# Shaping a nanobody against YojE

The target is YojE from Bacillales: MNNDYAYLLGQYRQLWNNRRLEGTGSAEDILKEAIRRELKDENAHPRARKRVAEKFYLAVKRLTDSDMPNEDKLFLIDMHCQVYEQIRS

The starting nanobody, numbered sequentially like the target: QVQLQESGGGLVQAGGSLRLSCAASGSTSSIYVTGWYRQAPGKEREFVAAIFSNGIINYRDSVKGRFTISRDNAKNTVYLQMNSLKPEDTAVYYCAARLKNSTSGLDYWGQGTQVTVSS

Predicted complex (target, then binder):
């Protein structure tokens, strides 16, 4: 399981143009935090931030449009769902 | 249909270096990612490094700065240069590949090559 998250972190970096990933802890923790920050649009000016639901759609569309193996797409989409639910709760 | 053959394993003293090779044959243009995994006795298989078809590279944190993954497209071969080896790097090293847009969930694995680092 940990090996899958380290690999999946590489997948995430690949889709987001080798985006610098910040954080400490396991690869799972780093990946979930990166997803959380993307869904909250934290790199944008606070007054220009898109809604979490719009960011979720854009992230899922980026995944589905990629050449990524389908199992990897499903896993990352599920992680985005998990993080989205945590944000909403 | 991809076949992977690892080579380059062996016994080395701590601080030494080895270079592993993973030669791919078959439908190699369909490869999305090639990576290295390792498994020590009694432990789970763990990710080491990967190189994606677009050239993006990712490493396990514990090997960053010591290991370098690279690819020679003319030879359909991926390399893992392992420097500053430590006894904890002792494991069977496996090459693995996944294909673009695969629906089968099938990973292709090599047979593995033993790396033993003595103190």
């Amino acid at each position: 399981m940990n090996n899958d998250y380290a690999y999946l972190l590489g997948q995430y970096r690949q889709l987001w143009n080798n985006r610098r990933l910040e954080g400490t802890g396991s690869a799972e923790d780093i990946l979930k935090e990166a997803i959380r920050r993307e869904l909250k649009d934290e790199n944008a000016h606070p007054r220009a931030r898109k809604r979490v639901a719009e960011k979720f759609y854009l992230a899922v569309k980026r995944l589905t449009d990629s050449d990524m193996p389908n199992e990897d797409k499903l896993f990352l989409i599920d992680m985005h769902c998990q993080v989205y639910e945590q944000i909403r709760s | 249909q991809v076949q992977l053959q690892e080579s380059g394993g062996g016994l080395v003293q701590a601080g030494g270096s080895l270079r592993l090779s993973c030669a791919a044959s078959g439908s190699t243009s369909s490869i999305y990612v090639t990576g290295w995994y390792r498994q020590a006795p009694g432990k789970e298989r763990e990710f080491v490094a990967a190189i994606f078809s677009n050239g993006i590279i990712n490493y396990r944190d514990s090997v960053k700065g010591r290991f370098t993954i690279s690819r020679d497209n003319a030879k359909n071969t991926v390399y893992l240069q392992m420097n500053s080896l430590k006894p904890e790097d002792t494991a069977v090293y496996y090459c693995a590949a996944r294909l673009k847009n695969s629906t089968s969930g099938l990973d292709y694995w090599g047979q593995g090559t033993q790396v033993t680092v003595s103190s």

All structures and binding outcomes here are computed predictions, not measurements.

## The CDR2 and CDR3 contacts

The binder's Phe52, in CDR2, rests against target Tyr7, Gly10 and Gln11, while its Ser102, in CDR3, shares a backbone hydrogen bond with target Asn70. What would happen with Phe52Leu and Ser102Leu together?

Predicted binding changes little, so the starting design remains the baseline. The mutant cannot be placed reliably on the target, which leaves the result unexplained.

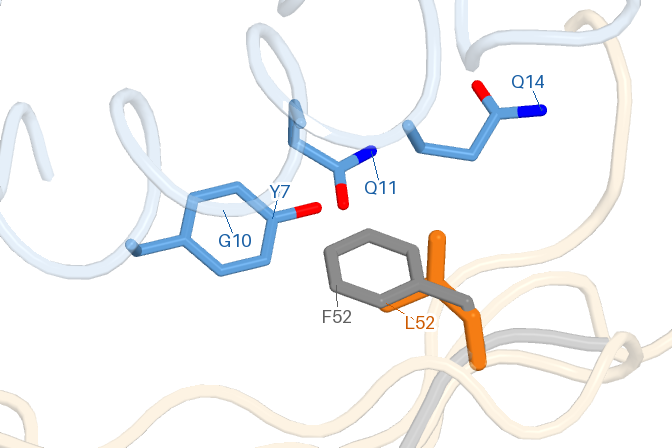
Phe52Leu, with the old side chain gray, the new one orange, and target Tyr7, Gly10, Gln11 and Gln14 blue. Here and below, any dashes link polar atoms that lie close in one sampled model; the discussion ignores those that don't recur across predictions.

Asn101 in CDR3 lies against target Asp67, and their backbones are hydrogen-bonded. How does Asn101Phe alter the interaction?

It leaves the modelled interaction about the same and is not kept. Where the ring would sit is uncertain.

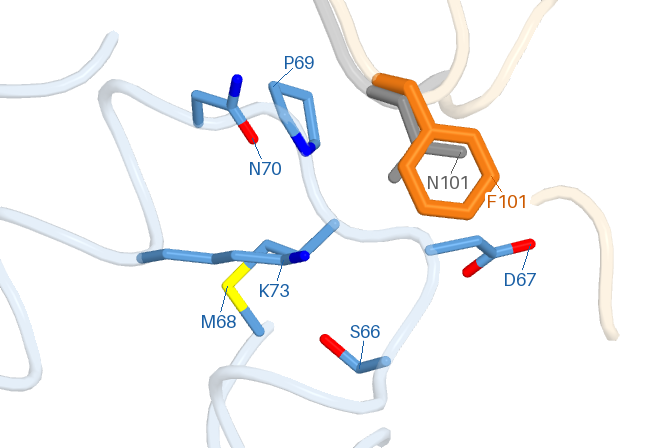
Asn101Phe near target Ser66 through Asn70.

In CDR2, the Ile57 backbone hydrogen-bonds to target Arg13. Neighbouring Asn58 touches target Gly10 and hydrogen-bonds to Arg13 and the Ala6 backbone. Is the mutant with Ile57Thr and Asn58Glu worse than the baseline?

No, it is predicted to bind better, and both replacements carry forward. Thr57 keeps the backbone bond, while Glu58 lies against target Leu9 and Gly10 and forms a salt bridge with Arg13. Binder Ser53 and Asn54 also gain hydrogen bonds to target Gln14. Pairing opposite charges plausibly helps, though neither replacement is tested alone.

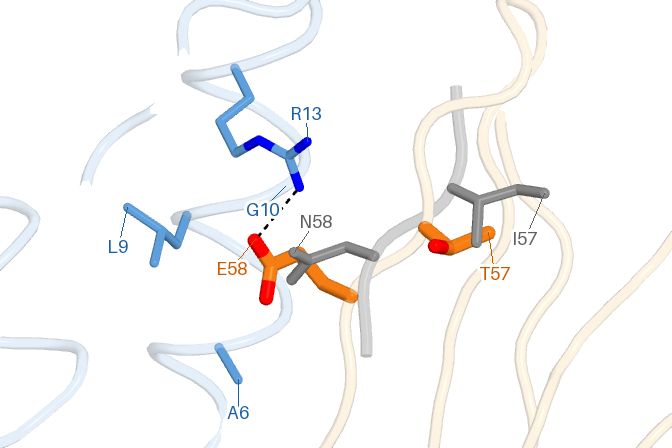
Ile57Thr and Asn58Glu with target Ala6, Leu9, Gly10 and Arg13.

Binder Ile56 nestles against target Arg13, Gln14 and Asn18, and Lys100 in CDR3 leans on target Asp67. Would you agree that Ile56Leu with Lys100Asn makes a better binder?

No, computed binding is far worse, and no reliable pose emerges. Changed branching at 56 could spoil the fit, or the lost positive charge near Asp67 could matter.

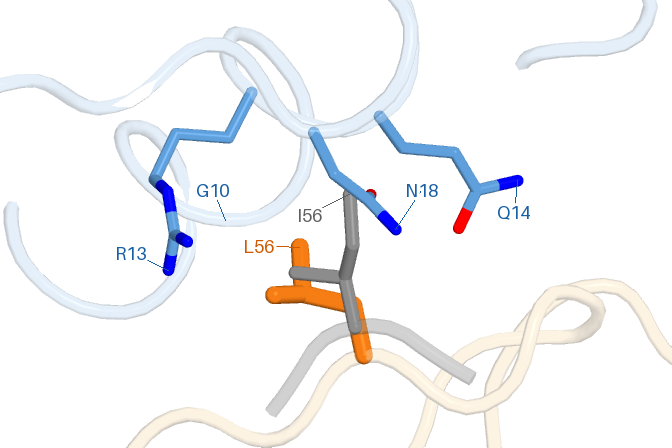
Ile56Leu with target Gly10, Arg13, Gln14 and Asn18.

Arg98 in CDR3 contacts target Pro69 and forms salt bridges with Glu71 and Asp72. What is the verdict on Arg98His combined with Ile56Asp, which replaces the isoleucine beside target Arg13, Gln14 and Asn18?

The pair is predicted to be strongly detrimental. Its contacts are uncertain, but histidine, shorter and mostly uncharged, probably cannot sustain the salt bridges, and aspartate gives up hydrophobic surface.

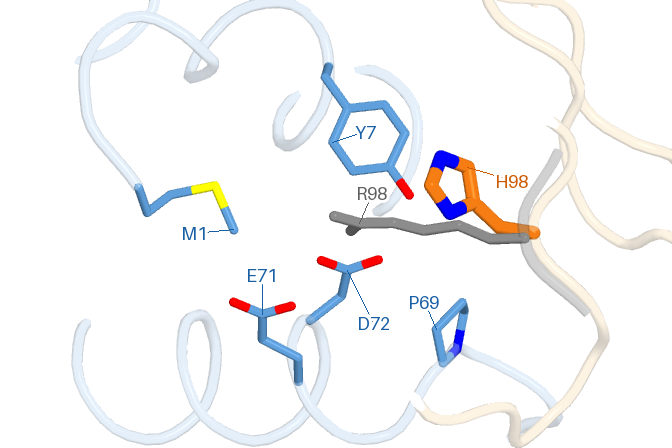
Arg98His, laid onto the earlier design's pose, near target Pro69, Glu71 and Asp72.

## Around the target's Asp67 loop

In the current baseline, binder Asn101 touches target Asp67 and hydrogen-bonds to it through both side chain and backbone. Does Asn101Phe help, hurt or make no difference here?

It hurts predicted binding and is dropped. Losing the side-chain hydrogen bond may be the cost in this setting, though there is no dependable pose to confirm it.

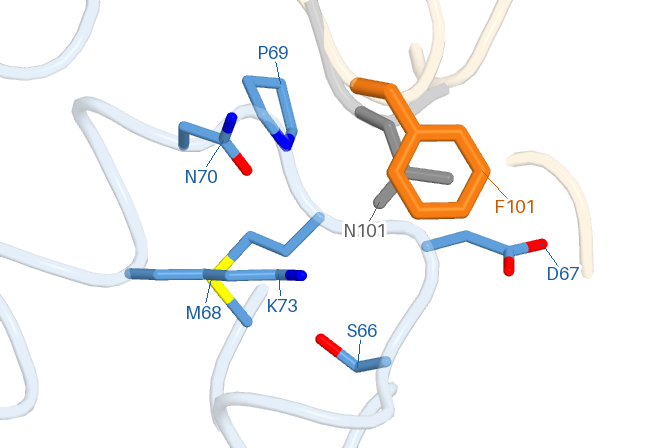
Asn101Phe beside target Ser66, Asp67, Met68 and Pro69.

Tyr32 in CDR1 hydrogen-bonds to target Gln11 and Gln14 and also touches Asp67, Met68 and Pro69. What would follow from Tyr32Arg plus Asn101Gly, which removes the binder side chain bonded to Asp67?

Probably little change: modelled binding is similar, and the baseline stands. Arg32 forms a salt bridge with target Asp67, which Gly101 only grazes. The new bridge may offset losses that include CDR2's backbone bonds to target Gln14 and binder Arg98's bridge to Asp72.

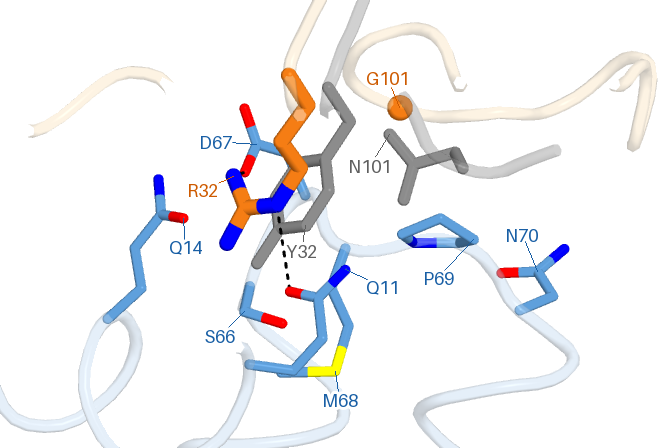
Tyr32Arg and Asn101Gly with target Gln11, Gln14 and Asp67.

Binder Tyr32 spans the gap from target Gln11 and Gln14 to the Asp67 loop, where binder Asn101 also attaches. How do Tyr32Gln and Asn101Phe together alter the interaction?

The predicted interaction is greatly enhanced, and this mutant becomes the baseline. Gln32 keeps the Gln11 bond and the loop contacts but releases Gln14. Phe101 lies against target Ser66 and Asp67, retaining the backbone bond. Since Asn101Phe alone hurts the same baseline, Gln32 makes the difference, perhaps because a slimmer residue lets the new ring settle on the loop.

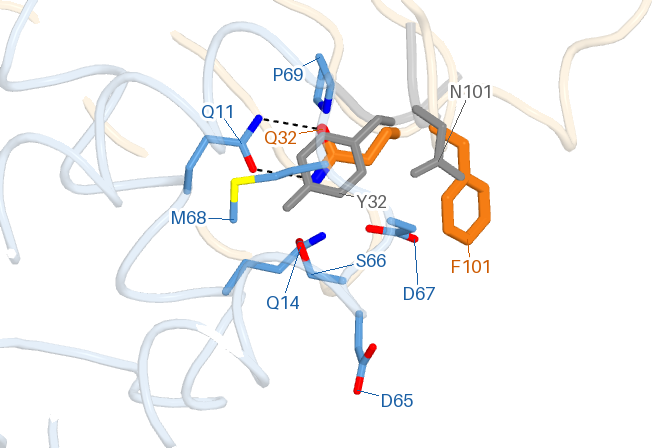
Tyr32Gln and Asn101Phe with target Gln11, Gln14 and Asp65 through Pro69.

Thr103 in CDR3 only brushes target Asn70. Is the Thr103Gly mutant worse than the baseline?

No, it is expected to bind better, and it is kept. Gly103 makes equally little contact, but binder Phe52 now reaches target Gln14, while binder Asn54 and Ile56 engage target Arg19 through a backbone bond and packing, respectively. The benefit seems indirect, with glycine's flexibility possibly letting the binder seat differently.

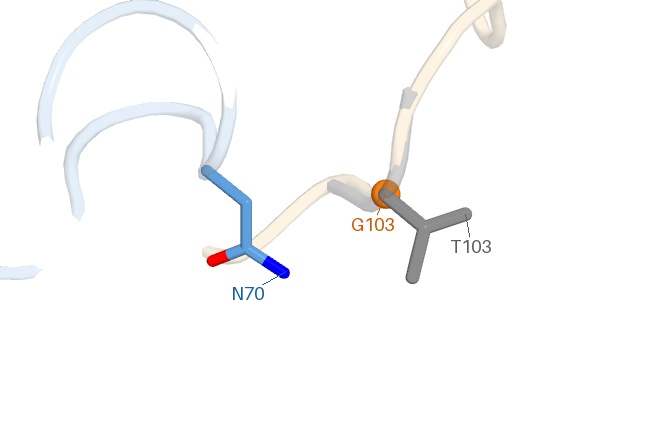
Thr103Gly beside target Asn70.

## Between target Gln14 and Asp67

Ser53 in CDR2 hydrogen-bonds to target Gln14 through side chain and backbone. Is it fair to claim that Ser53Leu is a better binder?

No, predicted binding is worse. Leu53 keeps only the backbone bond, and Gln14 also loses its bond to binder Asn54 and its contact with binder Ile56. The small hydroxyl side chain probably helps organise this network.

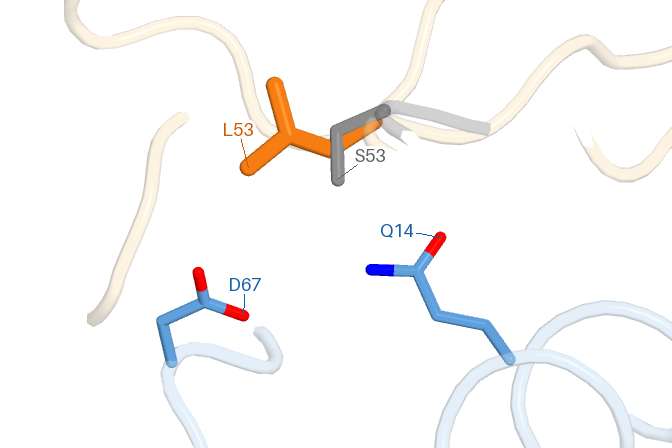
Ser53Leu with target Gln14 and Asp67.

Binder Thr57 bonds through its backbone to target Arg13, and binder Lys100 rests on target Asp67. What is the verdict on Thr57Ile with Lys100Gly?

They are highly detrimental to computed binding. Ile57 preserves the backbone bond, but Gly100 scarcely reaches target Asp67 or Pro69. Binder Gln32 leaves Asp67, and target Gln14 loses its packing with binder Phe52 and its bond to Asn54. The missing lysine is a plausible cause, but the effects are not separated.

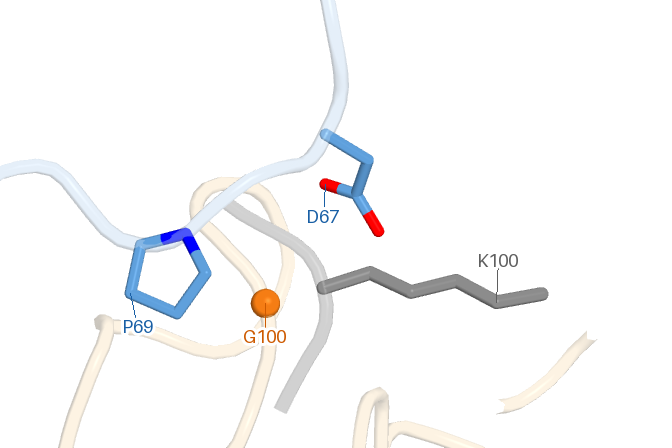
Lys100Gly with target Asp67 and Pro69.

Binder Gln32 now hydrogen-bonds to target Gln11 and touches Asp67 and Pro69. Does the reversion Gln32Tyr help, hurt or do neither?

It hurts predicted binding badly. Tyrosine recovers its original contacts and binder Ile56 regains target Asn18, but CDR2 lets go of target Arg19. More contact at position 32 is therefore no guide to the outcome. As before, tyrosine may be a poor partner for binder Phe101.

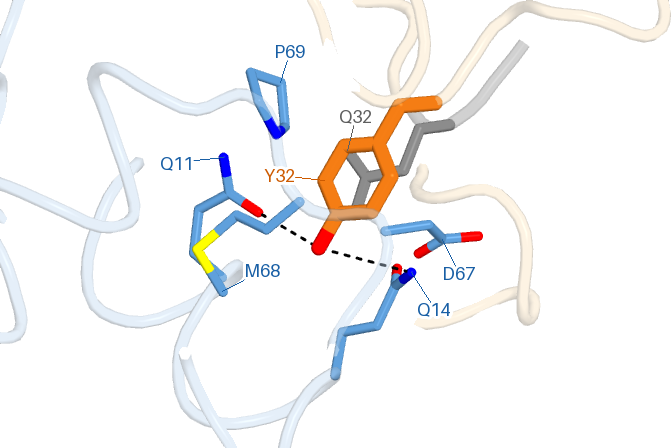
Gln32Tyr with target Gln11, Gln14, Asp67, Met68 and Pro69.

How does Lys100Phe, which puts a ring in place of the binder lysine lying against target Asp67, alter the interaction?

The modelled interaction is sharply diminished. Phe100 finds no lasting contact, the binder shifts, and the same supporting contacts vanish as in the Gly100 mutant. This single replacement shows that the lysine matters, probably because its long, positive side chain suits the acidic Asp67. That also fits the mutants carrying asparagine or glycine here.

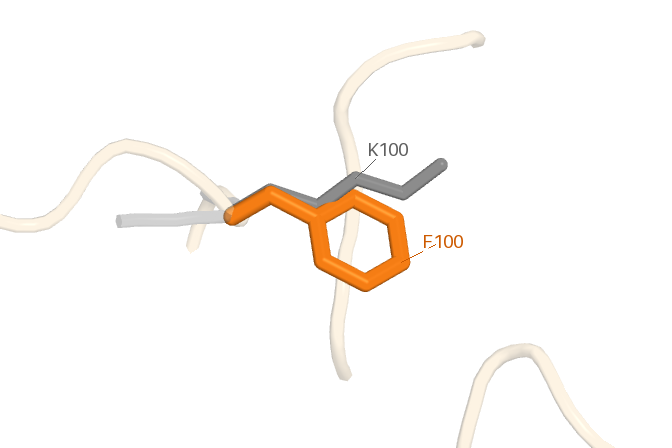
Lys100Phe, with the old binder laid onto the new pose and no target residue near enough to draw.

## The flanks at target Arg13 and Asn70

Binder Ser53 hydrogen-bonds to target Gln14, while binder Glu58 touches target Leu9 and Gly10 and pairs with Arg13. Suppose Ser53Thr and Glu58Leu were introduced: what would happen?

Binding is predicted to weaken greatly. The nanobody adopts a different pose, with Thr53 lacking a stable partner and Leu58 against target Thr64, Lys73 and Leu74. Removing the charge, crowding the serine site, or both may unseat CDR2.

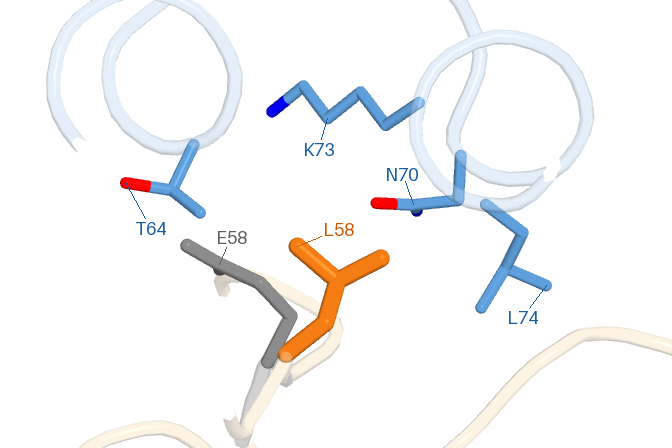
Glu58Leu near target Thr64, Asn70, Lys73 and Leu74, with the old binder laid onto the new pose.

In CDR3, Ser104 skims target Glu71, and Asp107 hardly meets target Met1. Is the mutant with Ser104Arg and Asp107Asn worse than the baseline?

Yes, it is predicted to be worse. Both contacts stay marginal, with no salt bridge from Arg104 to Glu71, and binder Asn54 loses its bond to target Arg19. The local contacts do not explain the decline.

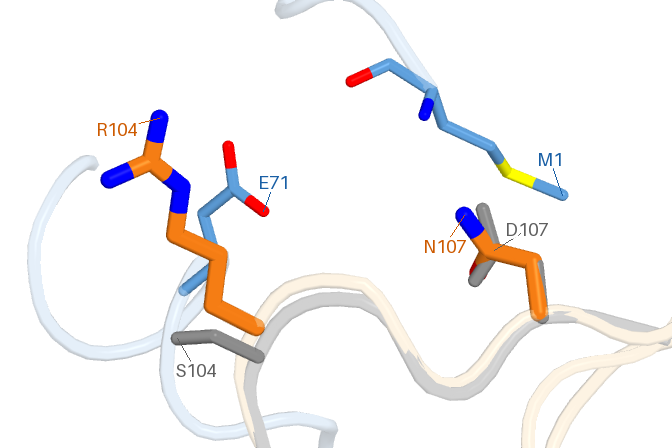
Ser104Arg and Asp107Asn with target Met1 and Glu71.

Binder Glu58 forms its salt bridge with target Arg13, and binder Ser102 pairs backbones with target Asn70. Would you agree that Glu58Ser with Ser102Phe improves on the baseline?

No, expected binding is weaker. Ser58 hydrogen-bonds to the target's Ala6 backbone but gives up the bridge and the packing. Phe102 loses the backbone bond and only grazes target Pro69 and Asn70, and binder Asn54's bond to target Arg19 also disappears. Either replacement could be responsible.

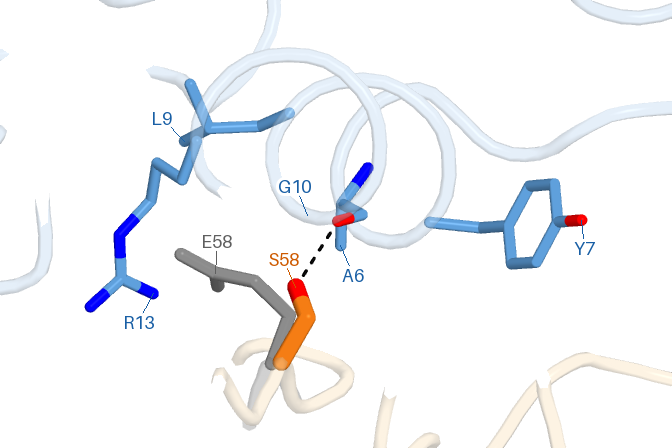
Glu58Ser with target Ala6, Tyr7, Leu9, Gly10 and Arg13.

## The whole interface

The best design carries Tyr32Gln, Ile57Thr, Asn58Glu, Asn101Phe and Thr103Gly. Its interface is confidently modelled, and it is predicted to bind far better than the start.

Its sequence: QVQLQESGGGLVQAGGSLRLSCAASGSTSSIQVTGWYRQAPGKEREFVAAIFSNGITEYRDSVKGRFTISRDNAKNTVYLQMNSLKPEDTAVYYCAARLKFSGSGLDYWGQGTQVTVSS

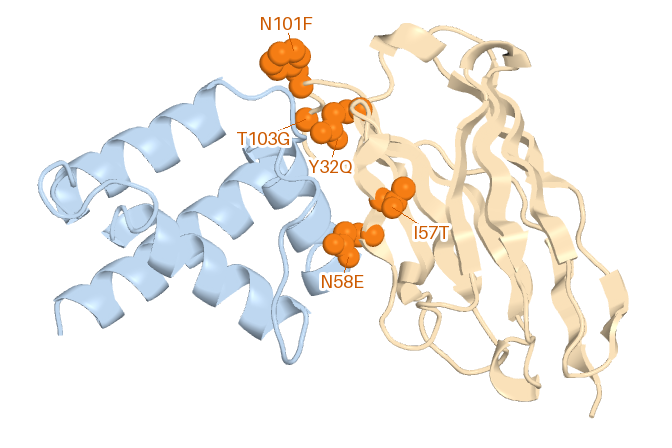
The final complex, with the target pale blue, the binder pale orange and side chains that differ from the start as orange spheres.

Along the target helix bearing Arg13 and Gln14, the predictions favor a CDR2 with an acidic side chain at 58 and a small hydrogen-bonding serine at 53. Binder Phe52 and Ile56 supply packing, though neither is tested alone.

Around target Asp67 through Asp72, they favor positive binder residues: lysine at 100 and, less certainly, arginine at 98. They also favor glutamine at 32 alongside phenylalanine at 101, intact backbone bonds from 101 and 102, and a flexible glycine at 103.

They argue against combining Tyr32 with Phe101, putting a bulky hydrophobic residue at 53, or stripping the charges that face target Arg13 and the acidic patch.